# Ranking minibinder variants against a histidine phosphatase family protein

Our target is a histidine phosphatase family protein from Gammaproteobacteria.

Target sequence: MTSIYLIRHGRAAASFTDDVDPGLDDLGISQAEAACSRLEDKLPLTLLTSPLRRAQETAAPLVKTTGLPLTIENRMAEIPSPGLSLEERGPWLQRIMQGRWSEQSQALQKWHSDLSDCLLNIDTDTAIFSHFVAINAAVGAAEDNDQVLLFQPDNGSITVINTDGVTLTLVSRGEVANTRVN

Starting minibinder: MEYYPPTSLDSPEARFIRRAHPGFSDRQVLEELLESYRKYYESMQSIYDQTARQLRAGGPNPRLLRAQLAYLESAKEEAIQAMRALRQEIRRQ

The two are predicted to dock like this:
Amino acid sequence: MTSIYLIRHGRAAASFTDDVDPGLDDLGISQAEAACSRLEDKLPLTLLTSPLRRAQETAAPLVKTTGLPLTIENRMAEIPSPGLSLEERGPWLQRIMQGRWSEQSQALQKWHSDLSDCLLNIDTDTAIFSHFVAINAAVGAAEDNDQVLLFQPDNGSITVINTDGVTLTLVSRGEVANTRVN
Amino acid sequence: MEYYPPTSLDSPEARFIRRAHPGFSDRQVLEELLESYRKYYESMQSIYDQTARQLRAGGPNPRLLRAQLAYLESAKEEAIQAMRALRQEIRRQ
């Protein structure tokens, strides 16, 4: 039985420039430090990250304290944006929010399948620094639930999944983001 | 699937605008992109407001509604960042 710790990256800096891959803001750095501190008693861990800067930066405190290598895993990047016109993107976003993976494009179904395959092939206790929809896809795979969105993992939260190489089992969902609807 | 920054003149949206307006300068294409992002943002804000009302009214699936609101917040912020980047690029033209 292998434990997989899925961390949603810390809060990204707002881009007021042409930076298309912004890193963490000050809160995001604090969230990264807290998440990495919670992982220290789970060592030893293999460390994987999405290629995006905000995910790599979220792993940095743990890399610094452990000296462990950080490996980029492209299959744990965030759901890819389609090359749709802006007029078409609203309906697409509704399909994501309210839909099932089986209803999505062939490219998104492959992305989802590749993510699931990545998790099933993990054979050592592993921390993965990833993203909102990717973590939802992982939880869905563990619960045999085809909904795209299931919950709202907060920045720096840790979702725990176990695998035996054949199945994925949800241990716990990470802390959820607060909604400003009062 | 290829990623295009919001200021890209090679994006599918930019290419569509140029086909519809073959005489547009780069600046004019960027101005049309900015207007398209503004409309997209307003559409997402409307969906957000509707979803928030459902949650306040005690909708039957509050965990799902909260997940949808969180996803919409991210999409709205992305659109705001795109509009800001486009305004900056237009000023450089």

Every structure and binding effect we discuss is a computed prediction, not a measurement.

## Helix 3 and the target's nonpolar patch

We begin with Y71Q. The binder's Tyr71, on helix 3, lies against target Leu93, Ile96, Met97, Phe132, Val133 and Leu149. For this variant, predicted binding is far worse. No reliable bound structure emerges, but we can infer that a smaller, polar glutamine cannot replace an aromatic ring among so many nonpolar neighbours.

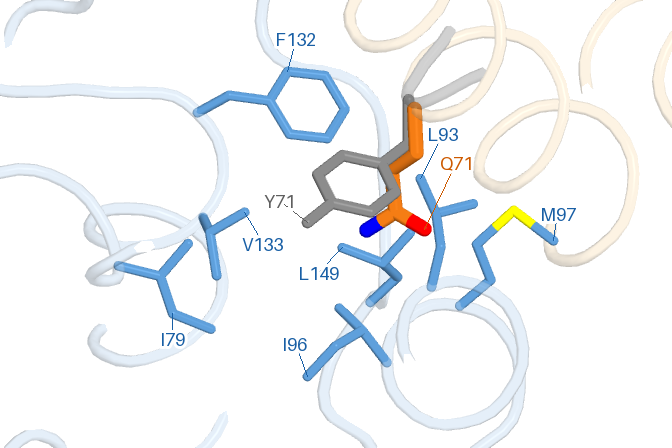
Y71Q overlaid on the earlier pose, with the old side chain gray, the new one orange, and target residues, including Leu93, Met97 and Phe132, blue. In every panel, a dashed line is a polar contact in that particular model; the text goes by what most predictions agree on, which may be fewer bonds.

Next, Q68K replaces the binder's Gln68, which rests on target Met97. Against the running best, still our starting design, modelled binding is much weaker. The binder's placement becomes uncertain; a positive charge may be unwelcome beside that methionine.

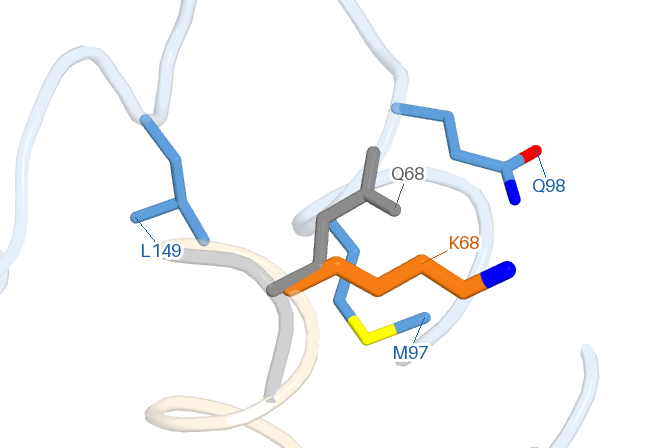
Q68K overlaid on the earlier pose, with target Met97, Gln98 and Leu149.

A67G removes the methyl group with which binder Ala67 touches target Phe151. This form is predicted to grip the target far less tightly. We have no dependable complex to inspect, though glycine plausibly costs both packing and helix stability.

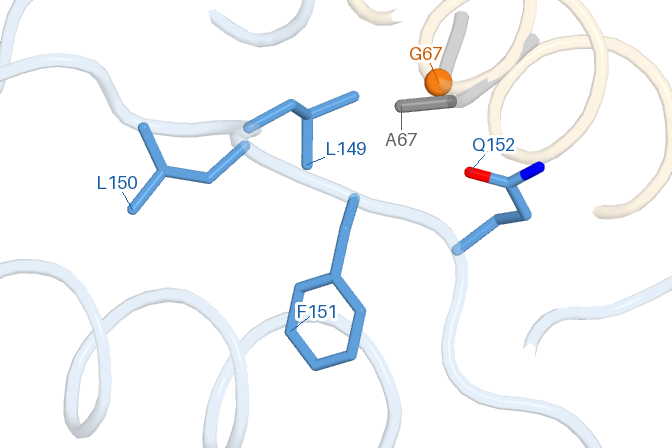
A67G overlaid on the earlier pose, with target Leu149 through Gln152.

A67I exchanges that same alanine, beside target Phe151, for isoleucine. Here the edit raises predicted binding, and we carry it forward. Binder Ile67 reaches target Leu149 and Leu150 as well as Phe151, which suggests there is nonpolar space to fill. Elsewhere, binder Gln50 gains a hydrogen bond to target Gln94.

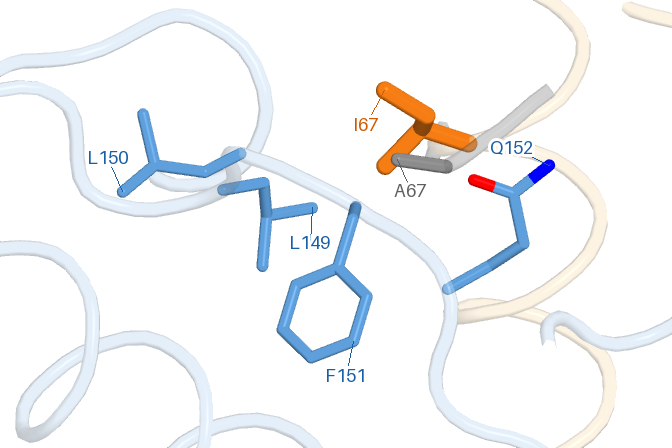
A67I with target Leu149, Leu150, Phe151 and Gln152.

Now take Q68T/S74Q. Binder Gln68 touches target Met97, while binder Ser74 hydrogen-bonds to target Arg8. The binder bearing both edits falls far behind the running best in predicted binding. Its Thr68 still touches Met97, but its Gln74 trades Arg8 for a hydrogen bond to target Glu78 and contact with target Phe132. Either that trade or threonine's poor fit in helices could be responsible.

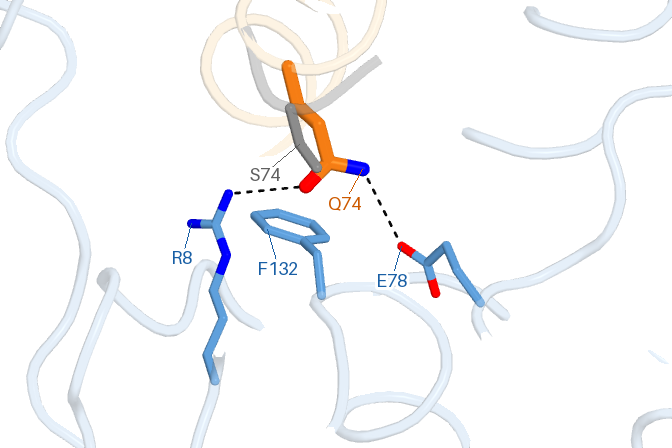
S74Q with target Arg8, Glu78 and Phe132.

## Around the target's Leu86–Gln98 stretch, and along helix 3

In E13D/Y40R, both original binder residues touch target Leu86. Glu13 also forms a salt bridge with target Arg89, and Tyr40 lies against target Arg89, Gly90 and Leu93. For this variant, the interface is predicted to bind far worse, and no trustworthy arrangement appears. The shorter acid might miss Arg89, or the new arginine might repel it.

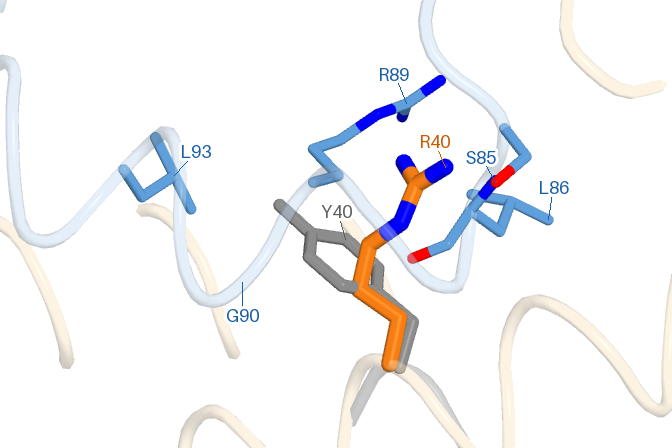
Y40R overlaid on the earlier pose, with target Leu86, Arg89, Gly90 and Leu93.

R87V changes the binder's Arg87, which has no consistent partner on the target at this stage. Compared with the running best, computed binding is equivalent. Valine finds no partner either, which probably explains the tie, and we keep arginine.

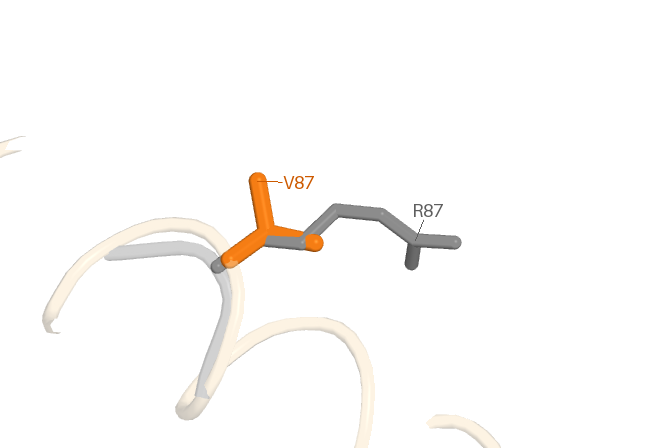
R87V with the old binder overlaid on the new pose and no target residue near enough to draw.

Q50V/E78R alters two polar links: binder Gln50's hydrogen bond to target Gln94, and binder Glu78's salt bridge to target Arg54. This form is expected to hold the target much less tightly. Its placement is unresolved, but valine's side chain cannot hydrogen-bond, and arginine would presumably repel Arg54. We cannot apportion the loss.

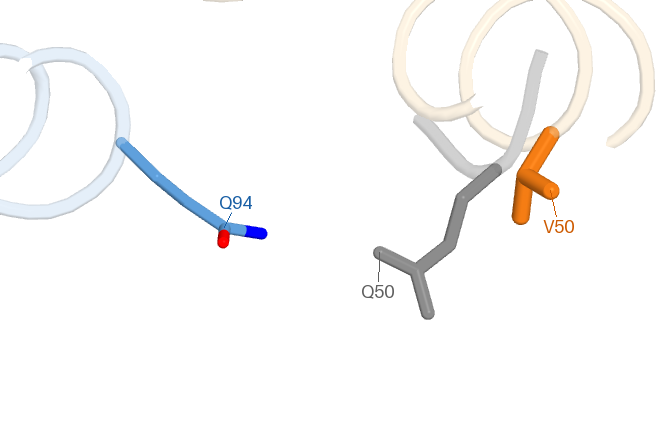
Q50V overlaid on the earlier pose, with target Gln94.

On helix 2, I47T replaces binder Ile47, which sits against target Gly90 and Gln94. Here predicted binding holds steady, and isoleucine stays. The threonine meets target Met97 instead, while other contacts come and go, perhaps cancelling out.

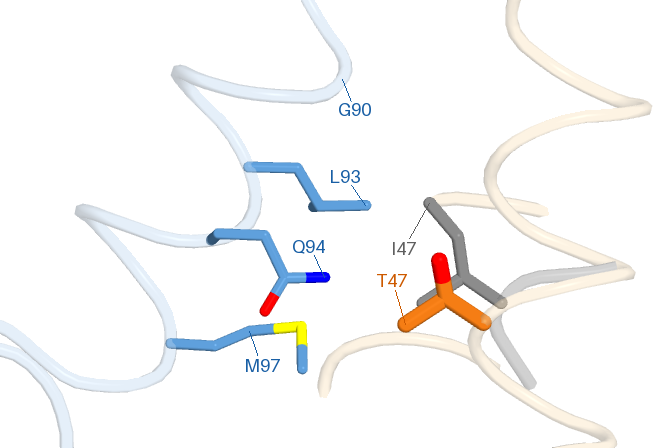
I47T with target Gly90, Leu93, Gln94 and Met97.

With Y71D we return to binder Tyr71, now among target Leu93, Met97, Phe132, Val133 and Leu149. This binder is predicted to underperform the running best badly, and it has no reliable docked position. As with glutamine, losing the ring probably hurts, and burying a charge would add to the cost.

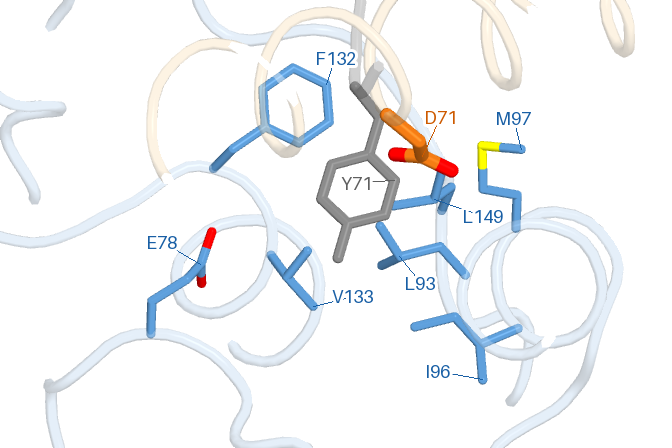
Y71D overlaid on the earlier pose, with target Leu93, Met97, Phe132 and Val133.

E78W/R91Y replaces binder Glu78, the partner of target Arg54, and binder Arg91, which has no lasting target contact. For this pair, modelled binding is worse. The tyrosine makes no lasting contact either, while the tryptophan leans on target Arg89, whose salt bridge to binder Glu13 disappears. Losing that bridge and the one to Arg54 may explain the decline, though neither edit is tested alone.

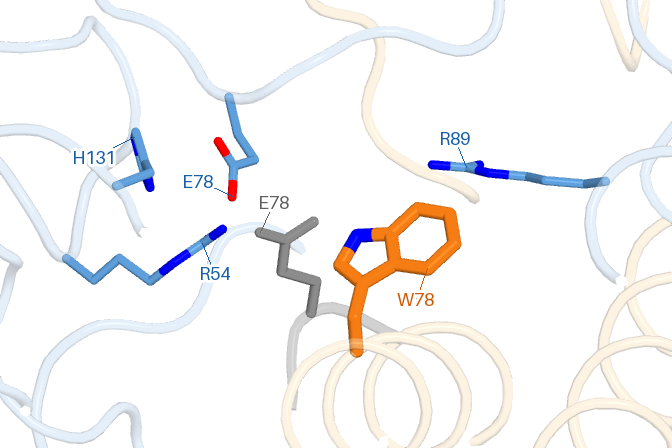
E78W on the binder, with target Arg54, Glu78, Arg89 and His131.

Now consider A75E/R84A. Binder Ala75 only grazes target Leu93, and binder Arg84 hydrogen-bonds to the backbone of target Ser15. Against the running best, predicted binding is much stronger, so both edits join A67I. The new Glu75 forms a salt bridge with target Arg89, displacing binder Glu13 in that role, and rests on Leu93. The new Ala84 meets target Pro22. Better charge pairing, a closer fit against the target's loop, or both could contribute.

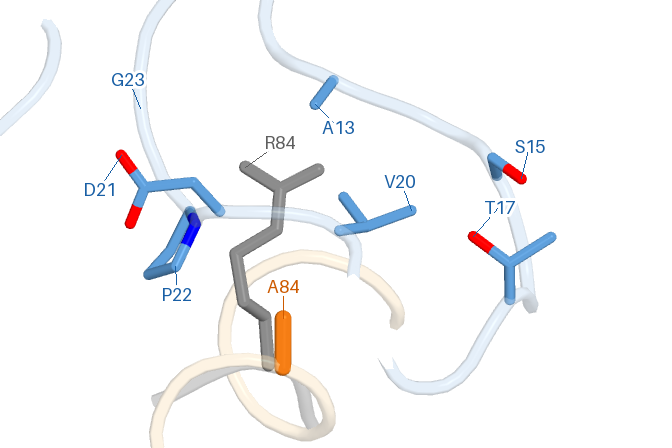
R84A with target Ser15, Val20, Asp21 and Pro22.

S36Q/E75D changes binder Ser36, which brushes target Leu86, and the glutamate we just paired with target Arg89. This form has a far looser predicted grip. Its Gln36 touches target Leu84, while its Asp75 only skims target Trp92 and Leu93, without the salt bridge. Aspartate may be too short, although the glutamine could also disturb packing near Leu86, where contacts are lost.

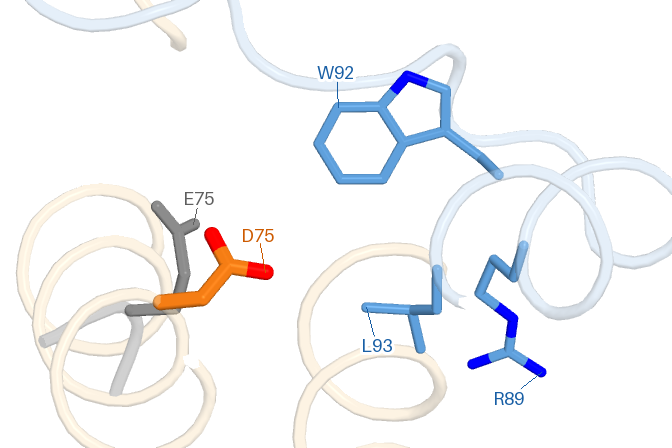
E75D with target Arg89, Trp92 and Leu93.

## The Met97 surface and the Arg54 side

Y37L/Y71D edits two binder tyrosines: Tyr37, against target Leu86, and Tyr71, in the cluster around target Met97 and Phe132. Here the edits sharply lower computed binding, leaving no credible bound arrangement. Y71D was damaging by itself, so we learn little about Y37L.

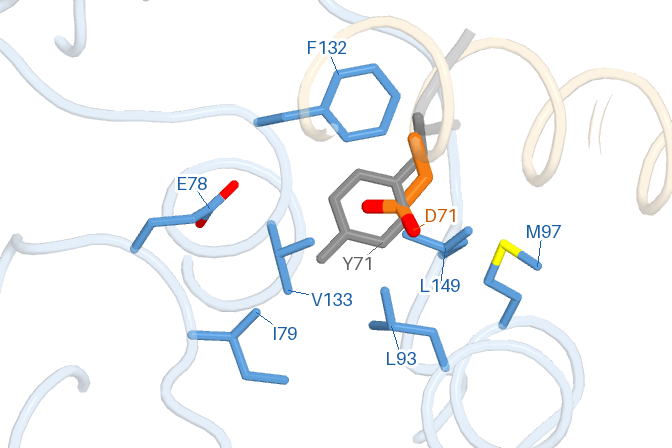
Y71D overlaid on the earlier pose, with target Ile79, Leu93, Met97 and Phe132.

Next comes Q68M/A85E. Binder Gln68 touches target Met97 and hydrogen-bonds to its backbone; binder Ala85 scarcely reaches target Pro22. The binder bearing this pair outperforms the running best in predicted binding, and we keep both edits. Its Met68 lies along target Met97 and Gln98, and its Glu85 rests on Pro22. A flexible, uncharged side chain may suit position 68, consistent with the lysine and threonine trials, but the gain belongs to the pair.

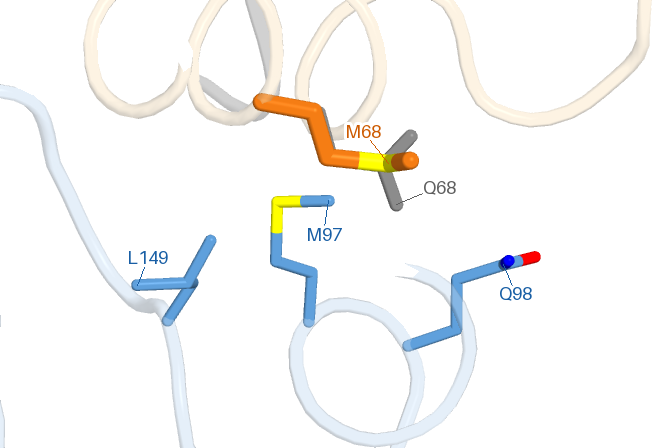
Q68M with target Met97, Gln98 and Leu149.

I47Q/E78D revisits binder Ile47, against target Gly90 and Gln94, and binder Glu78, paired with target Arg54. For this variant, predicted binding is about the same, so we adopt neither edit. The glutamine hydrogen-bonds to Gly90's backbone and still touches Gln94, while the aspartate keeps the salt bridge. Each seems to cover its predecessor's job.

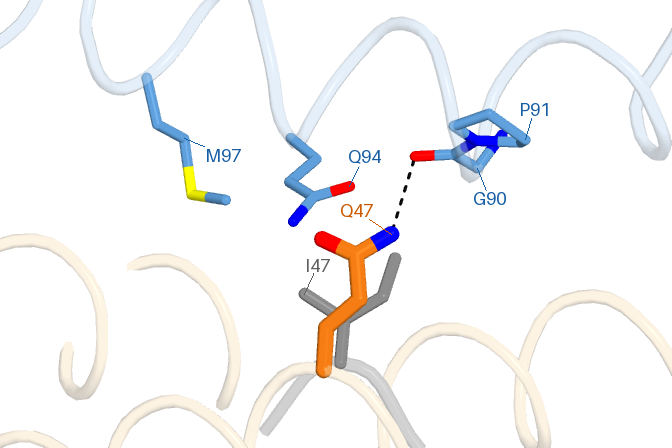
I47Q with target Gly90, Pro91, Gln94 and Met97.

E78D alone shortens that same binder acid facing target Arg54. Set against the running best, modelled binding is equivalent, and glutamate stays. Aspartate again touches and pairs with Arg54, suggesting that charge matters more than length here.

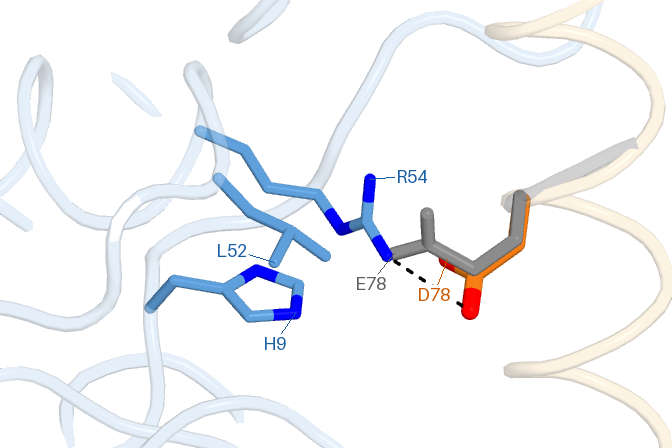
E78D with target His9, Leu52 and Arg54.

## The whole interface

Our best design carries A67I/Q68M/A75E/R84A/A85E. It is predicted to bind far better than the start, with a confidently modelled interface.

Its sequence: MEYYPPTSLDSPEARFIRRAHPGFSDRQVLEELLESYRKYYESMQSIYDQTARQLRAGGPNPRLLRIMLAYLESEKEEAIQAMAELRQEIRRQ

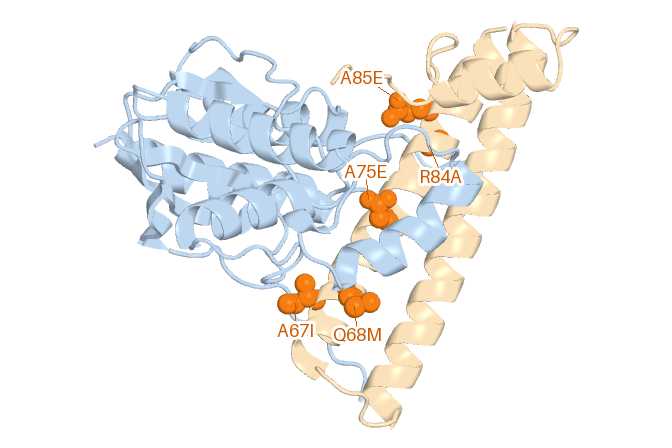
The final complex, with the target pale blue, the binder pale orange, and side chains that differ from the start as orange spheres.

So what does this target want? The predictions favor a nonpolar face on the binder's helix 3: an aromatic Tyr71 among target Leu93, Met97, Phe132 and Val133, and a bulky Ile67 against target Leu149 through Phe151. They also favor binder Met68 beside target Met97, tested only together with Glu85.

Farther along, they favor acids facing the target's arginines. Binder position 75 reaches target Arg89 with glutamate, introduced together with a small Ala84 against target Pro22. At binder position 78, either acid serves target Arg54. Binder positions 47 and 87 tolerate the replacements tried.

The predictions argue against glutamine or aspartate at binder position 71, glycine at 67 and lysine at 68. More tentatively, because the edits come in pairs, they discourage shortening the binder's Glu75, removing its charge at 78, or disturbing its Glu13, Ser36, Tyr40, Gln50 and Ser74.